# Mutating an antibody Fv against a DUF2383 protein

The target is a DUF2383 domain-containing protein from Alphaproteobacteria: MDKAMALAHLALAERHIARGYEHLASQTRIVANLENAGHDTAMAQSLLETFRDIQRIHLADRDRIKRELAAFPGHS

The starting Fv, numbered sequentially along its heavy (H:) and light (L:) chains, is: VH: QVQLVESGGGVVQPGRSLRLSCAASGFTFSGATMHWVRQAPGKGLEWVAVIRYNGSEEYSVDSVKGRFTISRDNSKNTLFLQMNSLRAEDTAVYYCAKQSFTSVAGIILSVWGQGTTVTVSS VL: QSVLTQPPSVSAAPGQKVTISCSGSSSIIGSDLMSWYQQLPGTAPKLLIYDDSKRPSGIPDRFSGSKSGTSTTLGITGLQTGDEADYYCGTGDIVTSAWVFGGGTKLTVL

Structure prediction before any mutation:
Amino acid sequence: MDKAMALAHLALAERHIARGYEHLASQTRIVANLENAGHDTAMAQSLLETFRDIQRIHLADRDRIKRELAAFPGHS
Amino acid sequence: QVQLVESGGGVVQPGRSLRLSCAASGFTFSGATMHWVRQAPGKGLEWVAVIRYNGSEEYSVDSVKGRFTISRDNSKNTLFLQMNSLRAEDTAVYYCAKQSFTSVAGIILSVWGQGTTVTVSS
Amino acid sequence: QSVLTQPPSVSAAPGQKVTISCSGSSSIIGSDLMSWYQQLPGTAPKLLIYDDSKRPSGIPDRFSGSKSGTSTTLGITGLQTGDEADYYCGTGDIVTSAWVFGGGTKLTVL
Repeated sequence: MDKAMALAHLALAERHIARGYEHLASQTRIVANLENAGHDTAMAQSLLETFRDIQRIHLADRDRIKRELAAFPGHS
Repeated sequence: QVQLVESGGGVVQPGRSLRLSCAASGFTFSGATMHWVRQAPGKGLEWVAVIRYNGSEEYSVDSVKGRFTISRDNSKNTLFLQMNSLRAEDTAVYYCAKQSFTSVAGIILSVWGQGTTVTVSS
Repeated sequence: QSVLTQPPSVSAAPGQKVTISCSGSSSIIGSDLMSWYQQLPGTAPKLLIYDDSKRPSGIPDRFSGSKSGTSTTLGITGLQTGDEADYYCGTGDIVTSAWVFGGGTKLTVL
């Protein structure tokens, strides 16, 4: 993978991370509203855990790409 | 009324084990992510560990990894901390805390127990 | 060691105002919401401020929070002797729920 391709992949990974935080924000609001109303939260929390898992994958992907970028010789 | 009550603290020698319990009431325990937080004498708060509402995942501070295990029994509304290979630096008051979510994707430690004291000395 | 930095102590007279700062890396403060905890002598911590600036029910409006860049600030006006306590900022990662506290600030009311 050349450096220009790695930079493009980093930009895509950052967009996925941003969208993932939007999903986490939306789903935590749903869990909070259900809790405040005294309703069962189990299904809503299961979906929240799915969003957390997906976000973990996106963060790991970004971190991998950053390590690849750091391995390119002394370029700027 | 939401309440957390810790127990199981005591005085033990280095290298020994203790198991702390946290009894929960007044809320749906099986819907709440739970934490342990400790405070050494004269020192600040240190987060120790967290476990998901359903027990699916747990995380802990590096200084206790491999020695402490957080667990829960949702049928008994009880959180646990198994502390193995205790060291003098583990001497602290141990609090359990309930996590809540905020409407803007924040997480907070909304409810705290009174704490249980662990003293590790020879 | 804490990644959130607080002054170790602050003091002021009854009726006066103090601020307590909490600063850390931009990845901790700039992307995460801060909460504040009050610990009165000999007691457990209690939630005081959440989402940087919101008060739970029962917390008087003389307690306030604000955020500017990588720094979050707890403000206390109309100081009372009963406000003598340790104050901690804290934040958690929404993905893992791993948590961090600041080192704490002892407030003395003279």

All structures here are computer models, and the effects on binding are predicted from their interfaces rather than measured.

## Step 1: H:Ser103→Thr

What does H:Ser103→Thr do in CDR-H3?

Prediction: Predicted affinity increases over the starting design. Serine has a backbone hydrogen bond with target Arg29, whereas threonine only brushes Arg29, Ala32, Asn33 and Asn36. Elsewhere, H:Ala105 gains packing against target Thr28 and L:Ile94 against Leu24, while H:Phe101 loses its contact with target Arg52. The benefit may come from how the surrounding loops settle. This variant becomes the template, the best design so far and the base for further mutation.

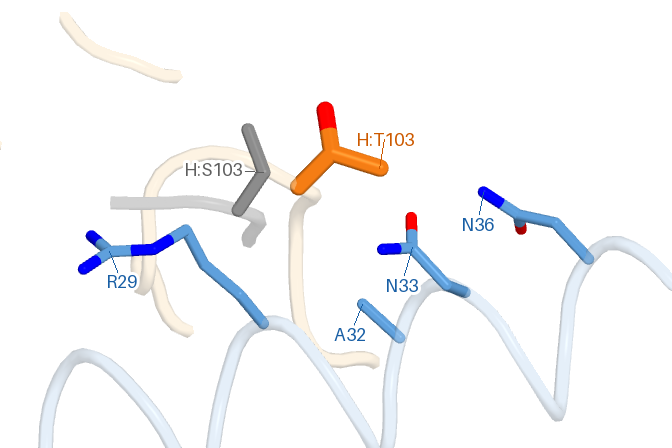
H:Ser103→Thr, with the old side chain in gray, the new one in orange, and target Arg29, Ala32, Asn33 and Asn36 in blue. Dashes in these pictures mark polar contacts in a single prediction; the text counts only contacts that most of the models share.

## Step 2: H:Glu57→Lys

What happens when H:Glu57→Lys reverses a charge in CDR-H2?

Prediction: Predicted affinity rises. Glutamate forms a salt bridge with target Arg56 but sits near the negative Asp53. Lysine inverts this arrangement, pairing with Asp53 beside the positive Arg56. L:Ser97 also gains a hydrogen bond to target Arg52, while H:Tyr53 loses packing against target Glu49. Each charge has both a partner and a repelling neighbor here, so the new hydrogen bond may help tip the balance. The mutation joins the template.

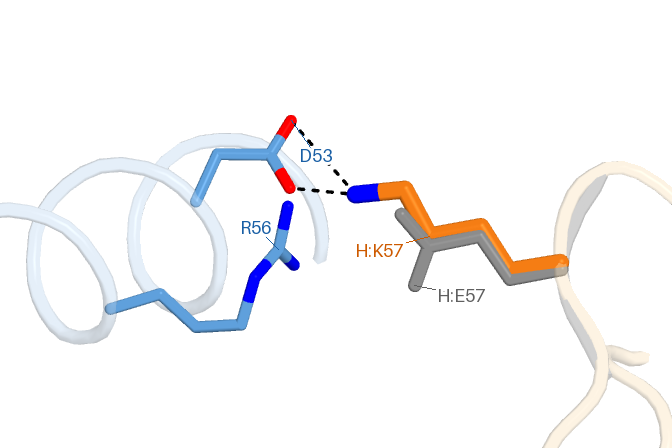
H:Glu57→Lys beside target Asp53 and Arg56.

## Step 3: L:Val95→Glu

How does CDR-L3 respond to L:Val95→Glu?

Prediction: Predicted affinity falls sharply. Valine rests against target Tyr21, Gln55 and Arg56 and has a backbone hydrogen bond with target Arg52. The glutamate variant cannot be placed reliably on the target, so its contacts are unknown. One possibility is that this snug site suits a compact, nonpolar side chain better than a charged one. The template keeps valine.

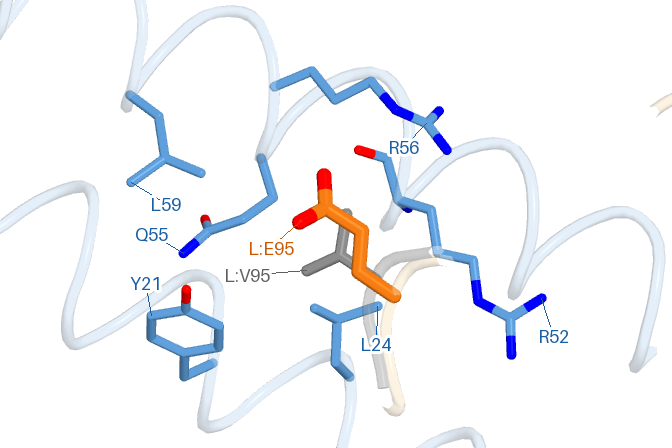
L:Val95→Glu with target Tyr21, Leu24, Arg52, Gln55, Arg56 and Leu59.

## Step 4: H:Tyr53→Ser

What follows when H:Tyr53→Ser removes a ring from CDR-H2?

Prediction: The result is a predicted gain. Tyrosine lies against target Gln45, while serine only grazes Glu49. Around it, H:Thr33 gains a hydrogen bond to target Arg52, and H:Arg52 adds a salt bridge to target Asp53 and a hydrogen bond to the Glu49 backbone. H:Phe101 gives up packing against target Val31 and Ala32. The smaller residue plausibly lets its neighbors reach their polar partners, and it is carried forward.

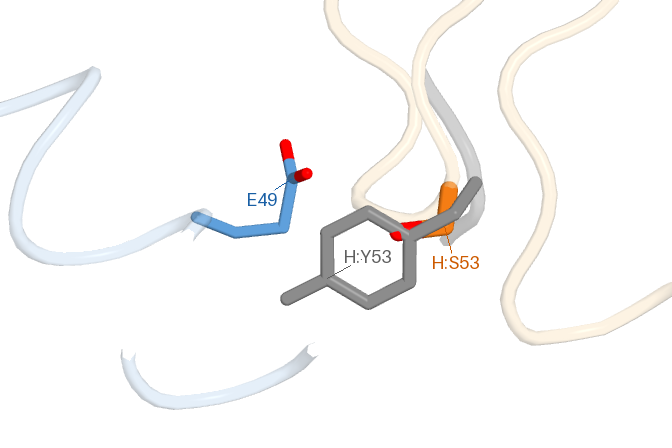
H:Tyr53→Ser near target Glu49, with the old binder overlaid on the new pose.

## Step 5: H:Val104→Asn

Does H:Val104→Asn, a polar swap in CDR-H3, make a difference?

Prediction: Predicted affinity decreases. Neither residue makes consistent contact with the target, so direct interactions do not explain the result. H:Lys57 now lies against the like-charged target Arg56, which may be an indirect cost. The mutation is dropped.

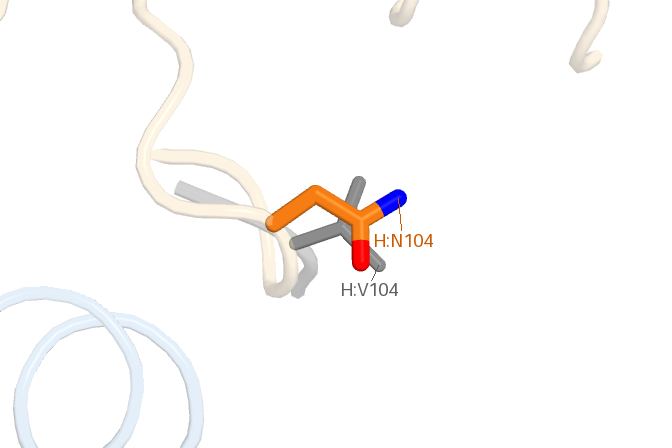
H:Val104→Asn, with no target residue near enough to draw.

## Step 6: H:Gly31→Ser

What comes of adding a side chain to CDR-H1 with H:Gly31→Ser?

Prediction: Predicted affinity is essentially unchanged. Glycine just skims target Gln45, while serine packs against it and makes a backbone hydrogen bond. Those contacts may only repay the cost of displacing water or giving up glycine's backbone freedom. The template stays as it is.

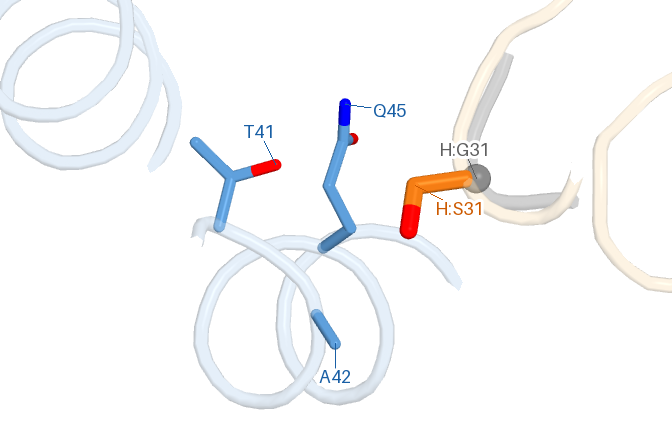
H:Gly31→Ser with target Thr41, Ala42 and Gln45.

## Step 7: H:Phe101→Ala

What is the effect of trimming a CDR-H3 side chain with H:Phe101→Ala?

Prediction: A large predicted loss follows. The phenylalanine ring contacts target Thr28, Leu48 and Arg52, whereas alanine meets only Ala32. The hydrogen bonds from L:Val95 and L:Ser97 to target Arg52 also disappear. The ring probably both buries nonpolar surface and helps position that arginine for the light chain. Phenylalanine stays.

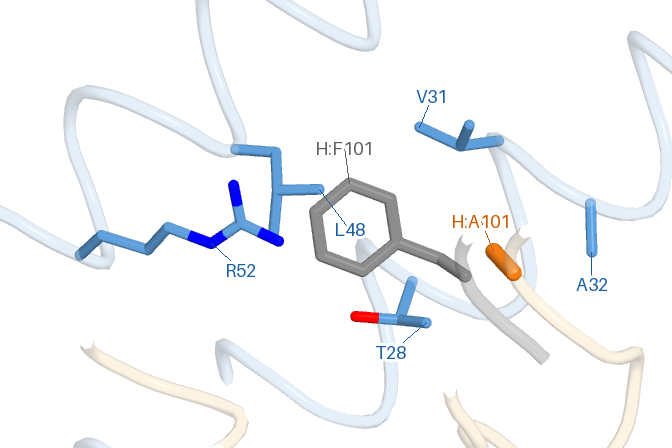
H:Phe101→Ala among target Thr28, Val31, Ala32, Leu48 and Arg52.

## Step 8: L:Val95→Tyr

How does L:Val95→Tyr, which adds a ring to CDR-L3, fare?

Prediction: Predicted affinity decreases steeply. Tyrosine keeps valine's contacts with target Gln55, Arg56 and Leu59 and its backbone hydrogen bond, and adds packing against target Tyr21, Leu24 and Arg52. However, H:Thr33 loses its hydrogen bond to target Arg52, and H:Arg52 loses its bond to the target's Glu49 backbone. The extra bulk may push the heavy chain out of position. The template again keeps valine.

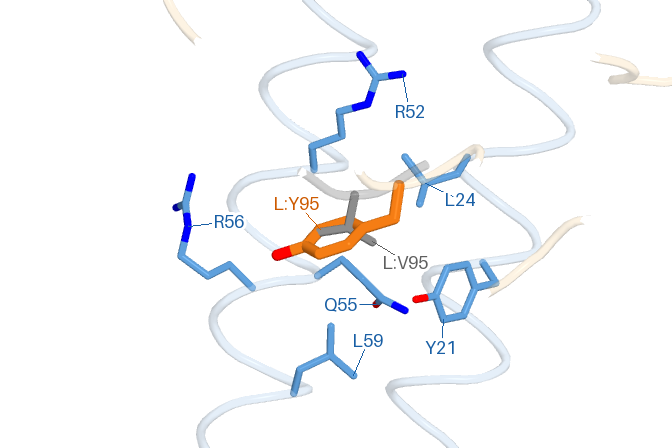
L:Val95→Tyr with target Tyr21, Leu24, Arg52, Gln55, Arg56 and Leu59.

## Step 9: H:Arg52→Ala

What happens when H:Arg52→Ala removes a charge from CDR-H2?

Prediction: Predicted affinity falls far below the template's. H:Arg52 forms salt bridges with target Glu49 and Asp53, bonds to the Glu49 backbone and leans on the target's own Arg52. Alanine scarcely reaches Glu49, and target Arg52 loses its contacts with H:Thr33 and H:Phe101. These interactions apparently outweigh any repulsion from target Arg52 and Arg56, and the binder's arginine is retained.

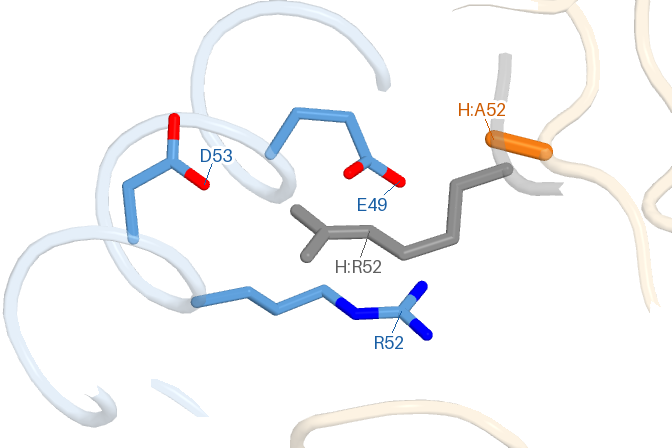
H:Arg52→Ala facing target Glu49, Arg52 and Asp53.

## Step 10: L:Thr96→Lys

What does a positive charge from L:Thr96→Lys do in CDR-L3?

Prediction: It brings a large predicted loss. Threonine sits against target Arg56, which lysine hardly touches, perhaps because their charges repel. H:Thr33 and L:Val95 also lose their hydrogen bonds to target Arg52. New contacts elsewhere, including a backbone bond between H:Thr103 and target Arg29, do not appear to compensate. Threonine remains in the template.

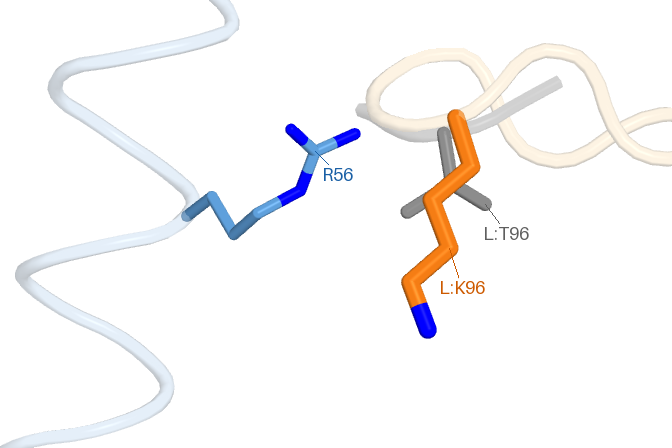
L:Thr96→Lys next to target Arg56.

## Step 11: H:Arg52→Ser

How does a small polar residue do in CDR-H2, with H:Arg52→Ser?

Prediction: Predicted affinity decreases greatly. Like alanine, serine makes only glancing contact with target Glu49. The salt bridges vanish, as do the contacts of H:Thr33 and H:Phe101 with target Arg52. A hydroxyl seems no substitute for arginine's reach and charge, and the mutation is set aside.

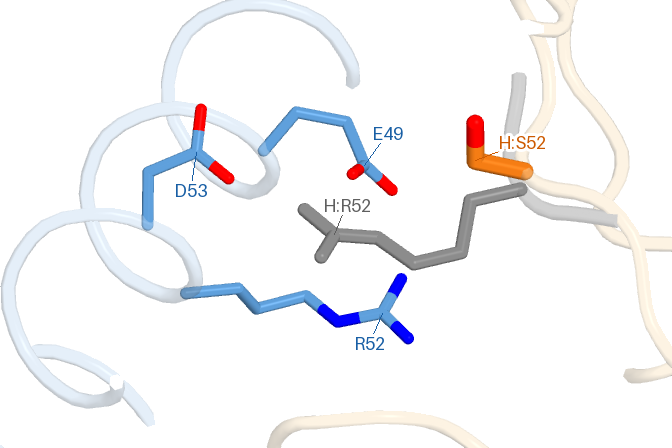
H:Arg52→Ser facing target Glu49, Arg52 and Asp53.

## Step 12: H:Ser56→Val

Does H:Ser56→Val, a nonpolar swap in CDR-H2, make a difference?

Prediction: Predicted affinity holds about level. Both residues lie at the edge of contact with target Arg56, and the other contacts stay the same, which suggests a peripheral position. The template keeps serine.

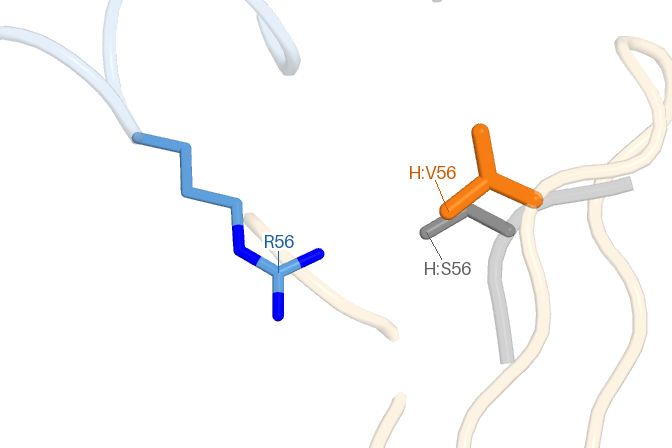
H:Ser56→Val near target Arg56.

## Step 13: L:Ile94→Pro

What follows when L:Ile94→Pro constrains the CDR-L3 backbone?

Prediction: The predicted loss is large. Proline preserves the backbone hydrogen bond with target Arg52 but lacks isoleucine's packing against Tyr21. H:Phe101 also comes away from target Arg52. Lost nonpolar contact and altered loop geometry could both contribute. Isoleucine stays.

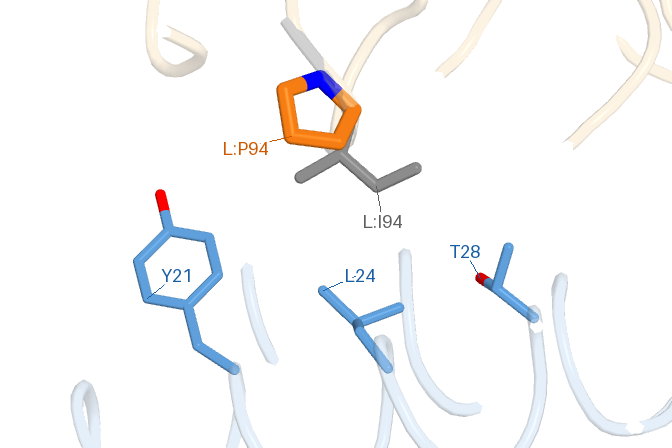
L:Ile94→Pro with target Tyr21, Leu24 and Thr28.

## Step 14: H:Gly31→Asn

How does CDR-H1 respond to an amide from H:Gly31→Asn?

Prediction: Predicted affinity falls. Where glycine only brushes target Gln45, asparagine packs against it and hydrogen bonds to Thr41. Meanwhile, H:Lys57 ends up near the positive target Arg56. As with serine, added contacts bring no predicted gain, and the larger side chain may nudge the binder into a less favorable position. Glycine is kept.

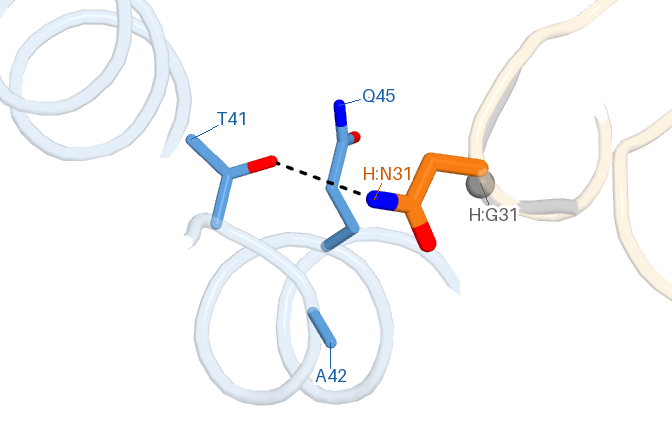
H:Gly31→Asn with target Thr41, Ala42 and Gln45.

## Step 15: H:Glu58→Lys

What happens when H:Glu58→Lys reverses another CDR-H2 charge?

Prediction: Predicted affinity decreases. Glutamate forms a salt bridge with target Arg56, while lysine finds no lasting partner and H:Lys57 comes close to that arginine. Unlike the reversal at H:57, this one gives up a salt bridge without making another, which likely explains the difference. The template keeps glutamate.

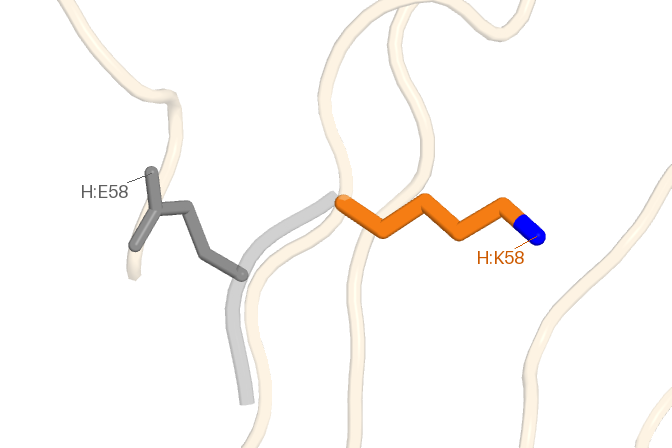
H:Glu58→Lys, with the old binder overlaid on the new pose and no target residue near enough to draw.

## The best design: H:Tyr53→Ser/H:Glu57→Lys/H:Ser103→Thr

The template from step 4 ranks highest, with a large predicted gain over the start and a confidently modelled interface.

Its sequence is: VH: QVQLVESGGGVVQPGRSLRLSCAASGFTFSGATMHWVRQAPGKGLEWVAVIRSNGSKEYSVDSVKGRFTISRDNSKNTLFLQMNSLRAEDTAVYYCAKQSFTTVAGIILSVWGQGTTVTVSS VL: QSVLTQPPSVSAAPGQKVTISCSGSSSIIGSDLMSWYQQLPGTAPKLLIYDDSKRPSGIPDRFSGSKSGTSTTLGITGLQTGDEADYYCGTGDIVTSAWVFGGGTKLTVL

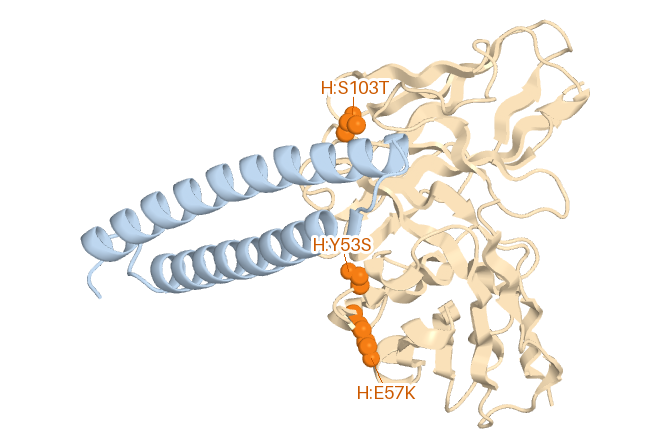
The final complex, with the target in pale blue, the binder in pale orange and the side chains that differ from the start as orange spheres.

## What this target wants from a binder

The predictions favor a binder that surrounds Arg52 on the target's helical surface. H:Thr33, L:Ser97 and the backbone at L:Ile94 and L:Val95 hydrogen bond to it, while H:Phe101 and H:Arg52 pack against it. Every large predicted loss with a reliable model disturbs part of this network.

For packing, the models favor a large aromatic residue at H:101 against target Thr28 and Leu48, a branched nonpolar one at L:94 against Tyr21, and a compact one at L:95 beside Gln55, Arg56 and Leu59. For charge, they favor arginine at H:52 opposite target Glu49 and Asp53, with glutamate at H:58 and neutral threonine at L:96 beside target Arg56.

Serine at H:53, lysine at H:57 and threonine at H:103 are also preferred, possibly through their neighbors, since none is a main contact in the final model.

The predictions argue against shrinking H:Arg52 or H:Phe101, and against glutamate or tyrosine at L:95, proline at L:94, lysine at L:96 or H:58, and asparagine at H:31 or H:104. Extra contact at one position appears to be a poor trade if it loosens the network around target Arg52.